Mutating an antibody against a Gallionella malic enzyme-like protein

The target was an NADP-dependent malic enzyme-like protein from Gallionella, possibly a single domain of it.

Target sequence: MPHNHTAILYDHIRFLNSAMQTFQYQPTEQHRAALTATMKNYREAVSRGLAISRAIPPPLEPADNLSDYYRRELNEAMIQFKALPEDGWEALDRLTTGYIKAVQQGKIRP

Starting antibody Fv, with heavy (HC) and light (LC) chains each numbered sequentially: VH: QVQLVQSGAEVKKPGSSVKVSCKVSGGYVIHSYINWVRQAPGQGLEWMGRIDFYDGTANYAQKFQGRVTITADESTSTAYMELSSLRSEDTAVYYCARQRTSFYLSIWGQGTMVTVSS VL: DIQMTQSPSSLSASVGDRVTITCQASQDIRRYLNWYQHKPGKAPNLLISDASSRRTGVPSRFSGSGSGTHFTFTISSLQPEDIATYYCQHGGKSLPWTFGQGTKLEIK

Structure prediction before any mutation:
Amino acid sequence: MPHNHTAILYDHIRFLNSAMQTFQYQPTEQHRAALTATMKNYREAVSRGLAISRAIPPPLEPADNLSDYYRRELNEAMIQFKALPEDGWEALDRLTTGYIKAVQQGKIRP
Amino acid sequence: QVQLVQSGAEVKKPGSSVKVSCKVSGGYVIHSYINWVRQAPGQGLEWMGRIDFYDGTANYAQKFQGRVTITADESTSTAYMELSSLRSEDTAVYYCARQRTSFYLSIWGQGTMVTVSS
Amino acid sequence: DIQMTQSPSSLSASVGDRVTITCQASQDIRRYLNWYQHKPGKAPNLLISDASSRRTGVPSRFSGSGSGTHFTFTISSLQPEDIATYYCQHGGKSLPWTFGQGTKLEIK
């Protein structure tokens, strides 16, 4: 019988996308911390074996803007991290940090 | 879609240098590495090095350390590979290849033939 | 440096045959092993990433498997357009990246 955790990866991708949207709309320290926490929670779920593979929507057309670019790169890196968790964290952390900096520098607008 | 377009073929004398360009079009380069791989006639593929567009960090295979310089210009989305002190053994097709944050080379340039002869 | 050894160095097979190429790494590379197809006059083409992930647009007759130090690449039913040299390549954090010496595949 399938375990209800089969959707954990998909749920974490949705949580990240929501947190990105929130931070992008209003880039407060509180929203930045929430975004970072979303990624740390995903890492914890993967390390405990809770993130189970589920079909992820196929990649859409090439990114139309910088925000869309980061969303696609982060989703891909999350899939890669689930597949090879020991070595995938650096990519997630780097992309998250790069996204945060792009929003703070005004390169990404709501 | 992303494409990598390289500069044209070159004929060089031993002891000279060559600089090959690789322009990335059709996408963002922010978190991309451009890797350089060559193939001498009758030989296999040989990784030379890469550059990270994000922070400008370059890494080189030890065989080429001191002779190769890989650079990037984010404003033009172009990477460059310069190989100095050319020898006949450097005659090869030189490829650039794009790496995202993963560990594989998904998109390749068309290749640049460099011929080193006296 | 990690050494990648392919077997065989060359191979001749008939259309419809099952073809198997192996790749051995000198140390554990987990699943960081990629397979490329290289036809004369063209750029290399990534077929399989991370040991077993078939890239978009790659025909289903191509597959890869393995982990650690031993990897296998398979063409389930050889087609005429599959004439090429095939390379394995380790990826991952350990630099430099290296390719196997290649397996030249010909049709009988």

All structures and binding effects here were computed, and none was measured.

Round 1 changed HC Tyr28 to Gly and HC Thr101 to Asn. The tyrosine, in CDR-H1, had rested against target Asn65, Leu66 and Tyr69 and hydrogen bonded to the Leu66 backbone, while the CDR-H3 threonine touched Leu95. The variant was predicted to bind far less tightly than the start. It had no reliable pose, and although losing the ring was a plausible cause, either mutation could have been responsible.

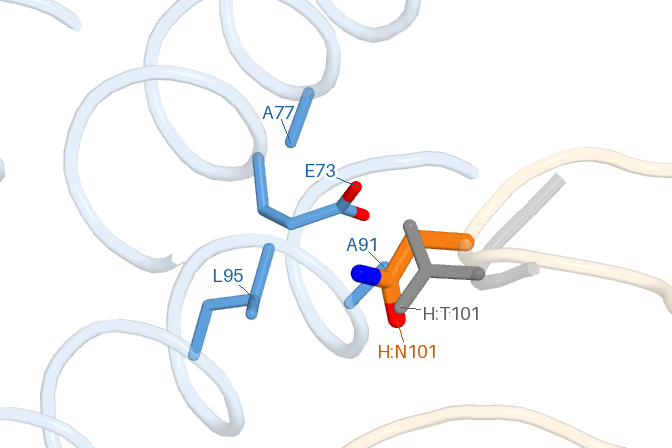
HC Thr101 to Asn near target Glu73, Ala77 and Leu95, with the old side chain gray, the new one orange and the target blue. Only one of the repeated predictions is pictured each time, with dashes for its possible hydrogen bonds; some don't hold up in repeat predictions, and the text doesn't count them.

Round 2 changed HC Tyr33 to Asp, replacing a CDR-H1 hydrogen bond partner of target Arg94. Predicted affinity declined sharply, and the complex could not be modelled with confidence. Aspartate can pair with arginine, but it may have been too short here, or repelled by HC Asp52, which already did so.

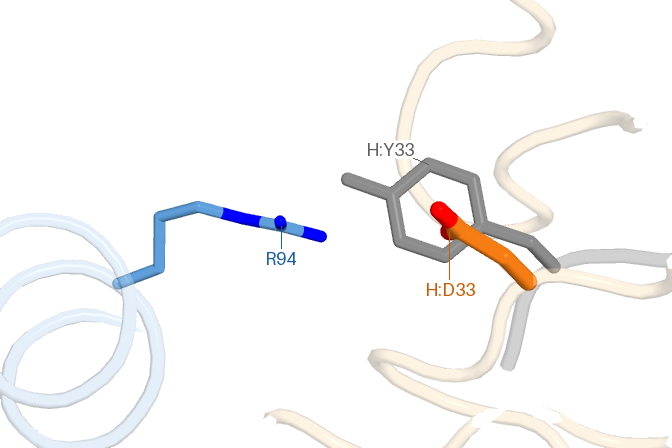
HC Tyr33 to Asp, with target Arg94.

Round 3 took HC Ile30 to Glu, where CDR-H1 met target Tyr69. Computed binding was much weaker. No dependable pose emerged, but a charge beside this largely nonpolar patch was probably costly.

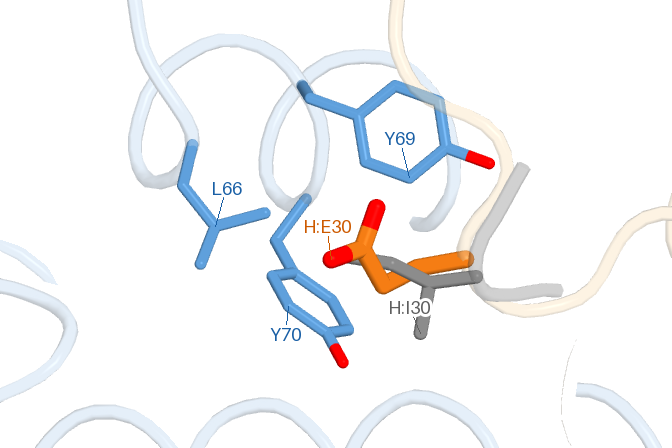
HC Ile30 to Glu, with target Leu66, Tyr69 and Tyr70.

Round 4 changed HC Tyr54 to Glu, removing a CDR-H2 ring that lay against target Arg94. Predicted affinity probably sank below that of the start, and the antibody's placement was uncertain. An opposite charge apparently could not replace a broad surface against the arginine.

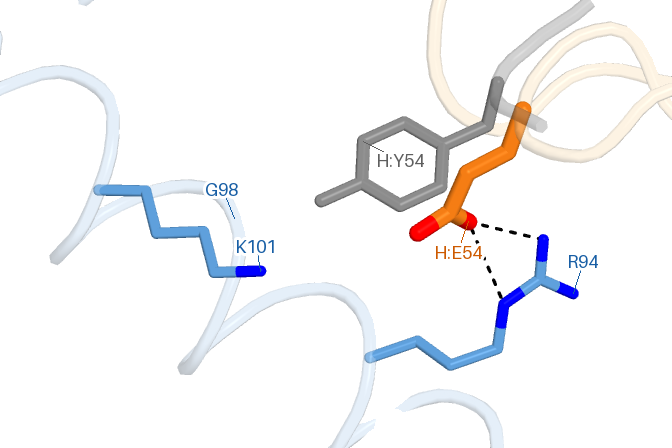
HC Tyr54 to Glu, with target Arg94, Gly98 and Lys101.

Round 5 changed LC Lys93 to His. This CDR-L3 lysine had touched target Asp87 and formed a salt bridge with Glu90. The mutation was predicted to reduce affinity greatly and left no trustworthy pose. A stiff, mostly neutral ring may have fitted poorly beside these acids.

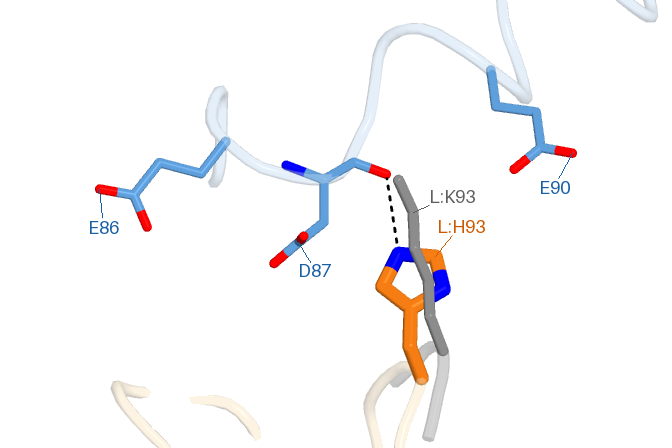
LC Lys93 to His, with target Glu86, Asp87 and Glu90.

Round 6 combined HC Tyr54 to Gln with LC Tyr32 to Gln. The first tyrosine had covered target Arg94, and the second, in CDR-L1, had touched Leu84 and Asp87 and hydrogen bonded to the latter. In the prediction, this variant bound less tightly than the start. LC Gln32 kept the hydrogen bond and the Leu84 contact, but HC Gln54 found no lasting partner, and CDR-H1 contacts shifted around target Tyr69. That fitted a preference for a ring at HC 54, though the mutations were not separated.

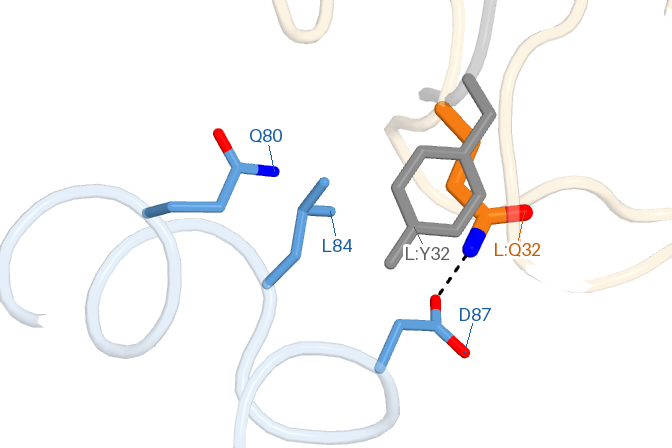
LC Tyr32 to Gln, with target Gln80, Leu84 and Asp87.

Round 7 paired HC Thr101 to Phe with LC Ser52 to Tyr. The threonine had touched only target Leu95, and the CDR-L2 serine had no consistent contact. Predicted affinity improved greatly, and both mutations were carried forward in the best design so far. HC Phe101 reached target Glu73, Glu76, Ala77, Gln80 and Leu95, and neighboring HC Arg100 added a salt bridge to Glu76. LC Tyr52 stayed off the target. The phenyl ring filling space along the helix was thus the likelier explanation, although it was not tested alone.

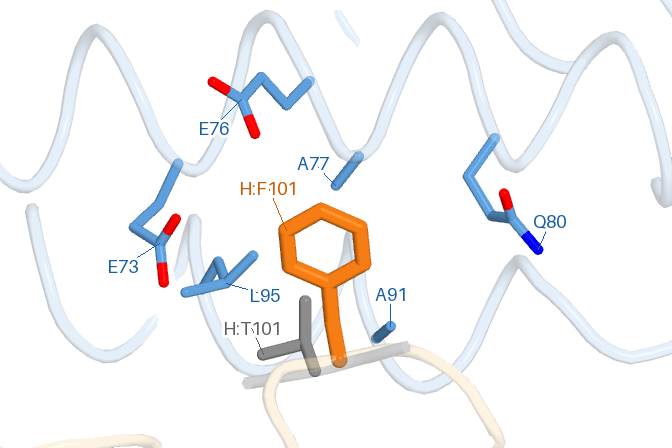
HC Thr101 to Phe, with target Glu73, Glu76, Ala77, Gln80 and Leu95.

Round 8 changed LC Arg55 to Phe, at a CDR-L2 position with no regular target contact. Modelled binding was about the same, so the mutation was not kept. The new ring also found no partner, and HC Phe101 lost touch with target Leu95 at no apparent cost.

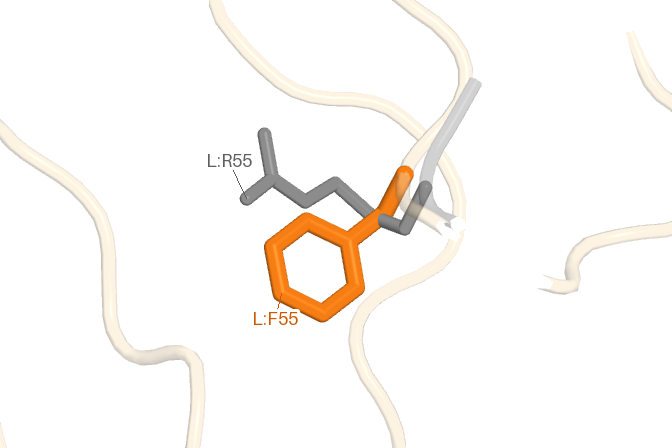
LC Arg55 to Phe, with no target residue close enough to draw.

Round 9 took LC Ala51 to Leu, another CDR-L2 residue that did not engage the target. Predicted affinity probably stayed level with the best design so far, which was retained. The leucine made no stable contact either, so its extra bulk presumably had nothing to bury.

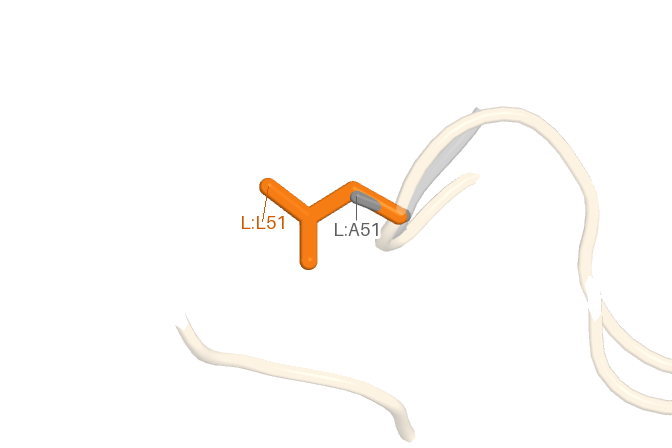
LC Ala51 to Leu, with no target residue near enough to show.

Round 10 changed HC His31 to Trp. This CDR-H1 histidine had nestled among target Tyr69, Tyr70, Arg94 and Leu95, hydrogen bonding to Tyr70 and, through its backbone, to Tyr69. The mutation was predicted to reduce affinity severely. Yet tryptophan kept those interactions and added Gly98, while HC Phe101 traded target Leu95 for Ala91. The contacts did not explain the drop, though the bulky, rigid indole may have crowded the site.

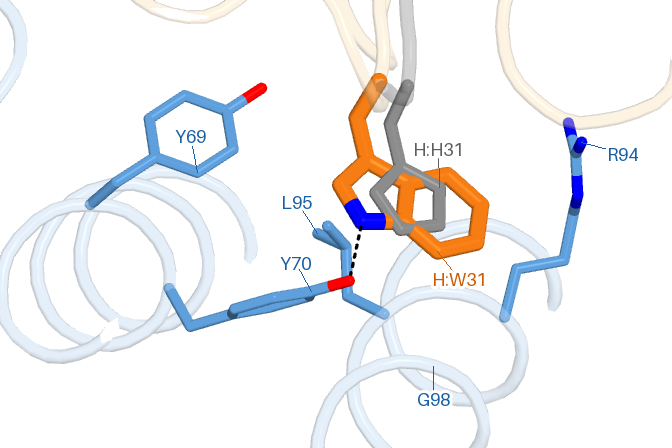
HC His31 to Trp, with target Tyr69, Tyr70, Arg94, Leu95 and Gly98.

Round 11 made HC Ile30 to His and LC Arg54 to Ser. The isoleucine now touched target Leu66 and Tyr69, while the CDR-L2 arginine had no persistent partner. The variant was expected to bind about as tightly as the best design so far, and was set aside. HC His30 kept both contacts and LC Ser54 made none, though HC His31 stopped resting against Tyr69. A mostly neutral ring seemed acceptable where glutamate had not been.

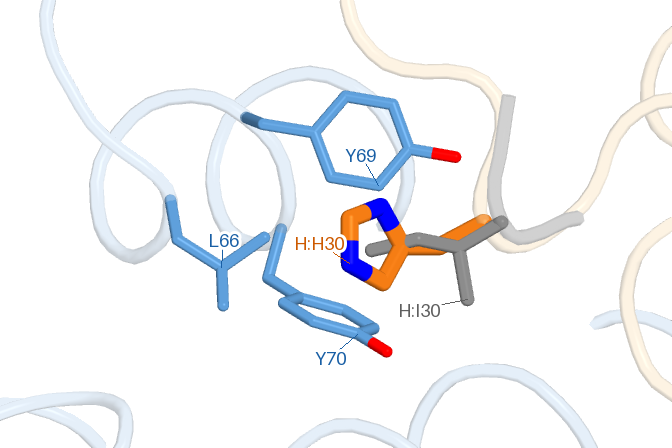
HC Ile30 to His, with target Leu66, Tyr69 and Tyr70.

Round 12 combined HC Ser102 to Thr with a repeat of LC Arg55 to Phe. The CDR-H3 serine had only grazed target Gln80, and the arginine was out of contact. Predicted affinity held roughly steady, and neither mutation was kept. Threonine likewise just brushed Gln80. HC Phe101 gained target Ala91, while LC Asp50 lost its hydrogen bond to Gln80 and LC Arg30 loosened against Glu86, shifts that were perhaps minor or offsetting.

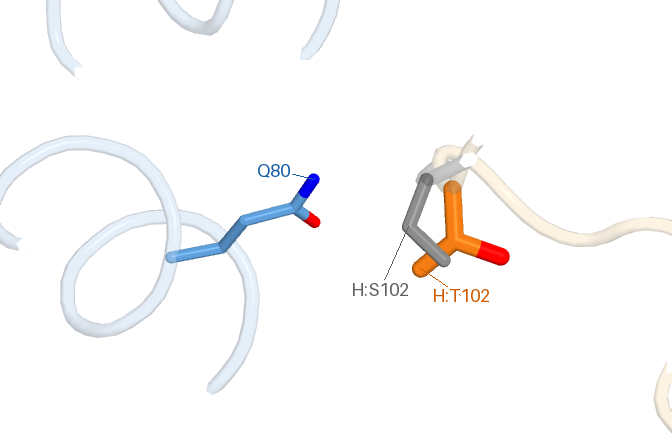
HC Ser102 to Thr, with target Gln80.

Round 13 changed HC Ile30 to Thr, shrinking the side chain against target Leu66 and Tyr69. Computed binding was essentially the same, and isoleucine stayed. Threonine touched only Tyr69, and HC His31 again eased away from that ring. The position appeared to tolerate uncharged residues of varied shape.

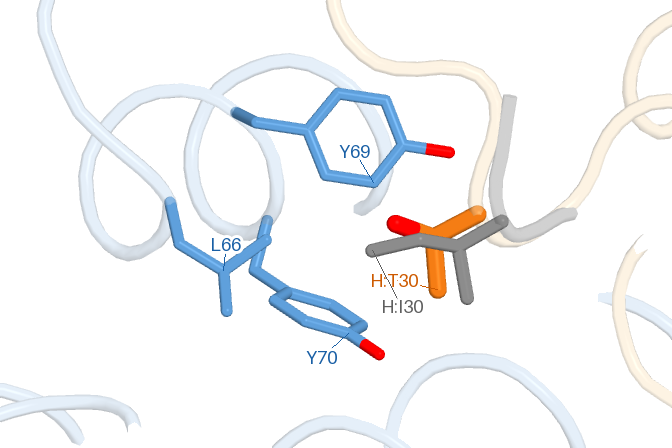
HC Ile30 to Thr, with target Leu66, Tyr69 and Tyr70.

Round 14 changed HC Phe101 to His, replacing the ring that spanned target Glu73, Glu76, Ala77, Gln80 and Leu95. Predicted affinity probably fell below that of the best design so far. Histidine hydrogen bonded to Glu73 and still touched Glu76, Ala77 and Leu95, but lost Gln80. This single change suggested that broad nonpolar coverage was worth more here than a hydrogen bond.

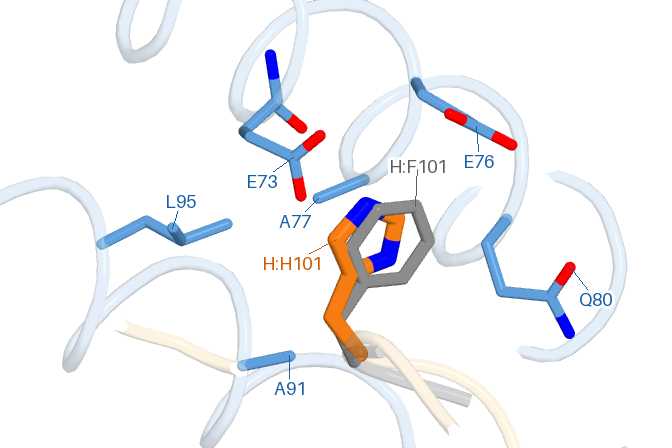
HC Phe101 to His, with target Glu73, Glu76, Ala77, Gln80 and Leu95.

Round 15 took HC His31 to Met, in the site lined by target Tyr69, Tyr70, Arg94 and Leu95. The mutation was predicted to enhance affinity and joined the best design so far. Methionine gave up the Tyr70 hydrogen bond but kept the other contacts, reached Gly98 and added a backbone hydrogen bond to Arg94. HC Ile30 gained target Tyr70, HC Tyr54 gained Gly98, and HC Tyr33 now leaned on Arg94 instead of hydrogen bonding to it. Since tryptophan had also reached Gly98, the advantage probably came from a slim, flexible side chain letting the loop settle closer.

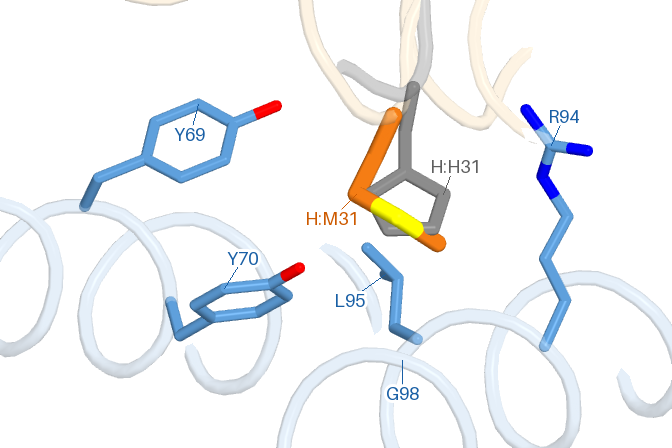
HC His31 to Met, with target Tyr69, Tyr70, Arg94, Leu95 and Gly98.

Round 16 changed LC Lys93 to Asn, at the residue that touched target Asp87 and bridged to Glu90. The variant was predicted to bind about as tightly as the best design so far, and lysine was retained. Asparagine only skimmed the two acids, so the salt bridge seemed dispensable here. Histidine's earlier penalty may have reflected its shape, or the weaker design it was tried in.

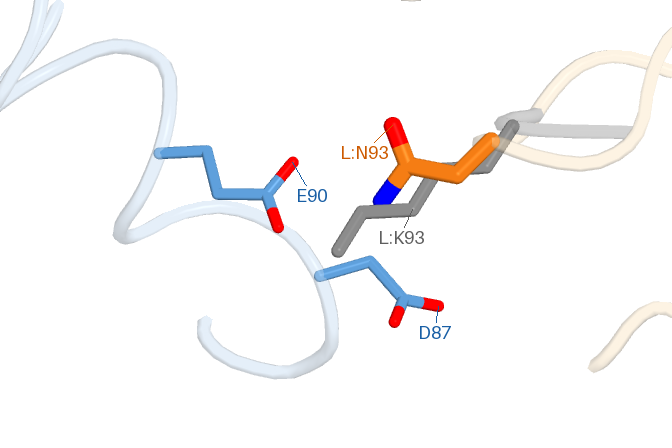
LC Lys93 to Asn, with target Asp87 and Glu90.

Round 17 paired HC Tyr28 to Arg with LC Arg31 to Tyr. The tyrosine had held target Asn65, Leu66 and Tyr69, and the CDR-L1 arginine had touched Leu84. Predicted affinity declined steeply, with no credible pose. Both variants lacking HC Tyr28 had fared badly, hinting that it was an anchor, but each carried a second mutation.

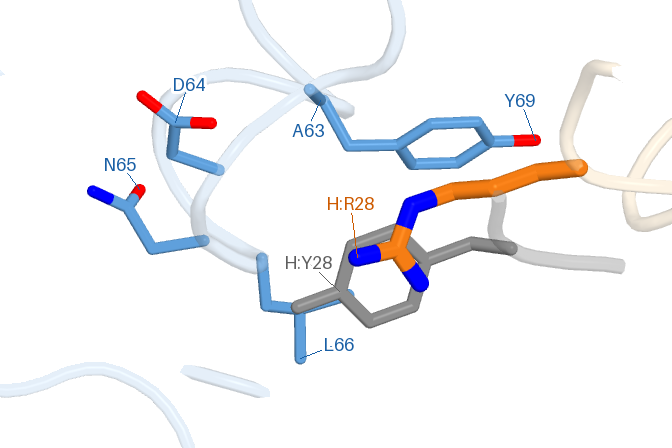
HC Tyr28 to Arg, with target Asp64, Asn65, Leu66 and Tyr69.

The best design overall came from round 15 and carried HC Thr101 to Phe, HC His31 to Met and LC Ser52 to Tyr. It had a confidently modelled interface and was predicted to bind far more tightly than the start.

Final sequence: VH: QVQLVQSGAEVKKPGSSVKVSCKVSGGYVIMSYINWVRQAPGQGLEWMGRIDFYDGTANYAQKFQGRVTITADESTSTAYMELSSLRSEDTAVYYCARQRFSFYLSIWGQGTMVTVSS VL: DIQMTQSPSSLSASVGDRVTITCQASQDIRRYLNWYQHKPGKAPNLLISDAYSRRTGVPSRFSGSGSGTHFTFTISSLQPEDIATYYCQHGGKSLPWTFGQGTKLEIK

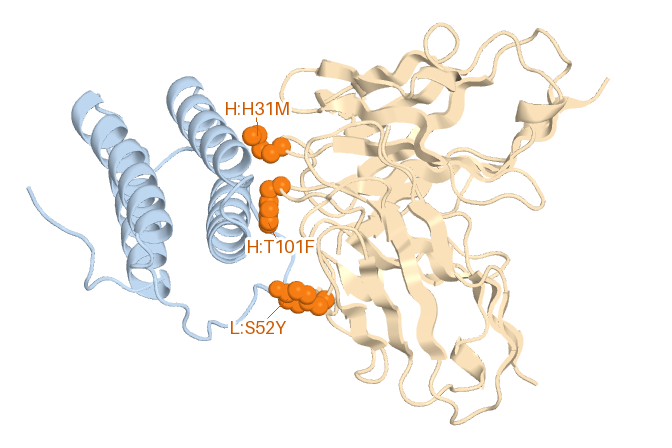
The final complex, with the target pale blue, the antibody pale orange and the side chains that differ from the start as orange spheres.

For this target, the predictions favored nonpolar side chains fitted to its helices: a phenyl ring at HC 101 between target Glu73, Gln80 and Leu95, and a flexible methionine at HC 31 among Tyr69, Tyr70, Arg94 and Leu95. They also favored tyrosines at HC 33 and HC 54 against Arg94, probably one at HC 28 beside Leu66, and an uncharged residue at HC 30.

Salt bridges completed the modelled interface, linking HC Asp52 to target Arg94, HC Arg100 to Glu73 and Glu76, and LC Arg30 to Glu86 and Asp87, though none of these was tested by mutation. LC 93 accepted lysine or asparagine, and the CDR-L2 changes at LC 51, 54 and 55 offered no predicted gain. The predictions argued against acids at HC 30, 33 and 54, tryptophan at HC 31, and histidine at HC 101 or LC 93.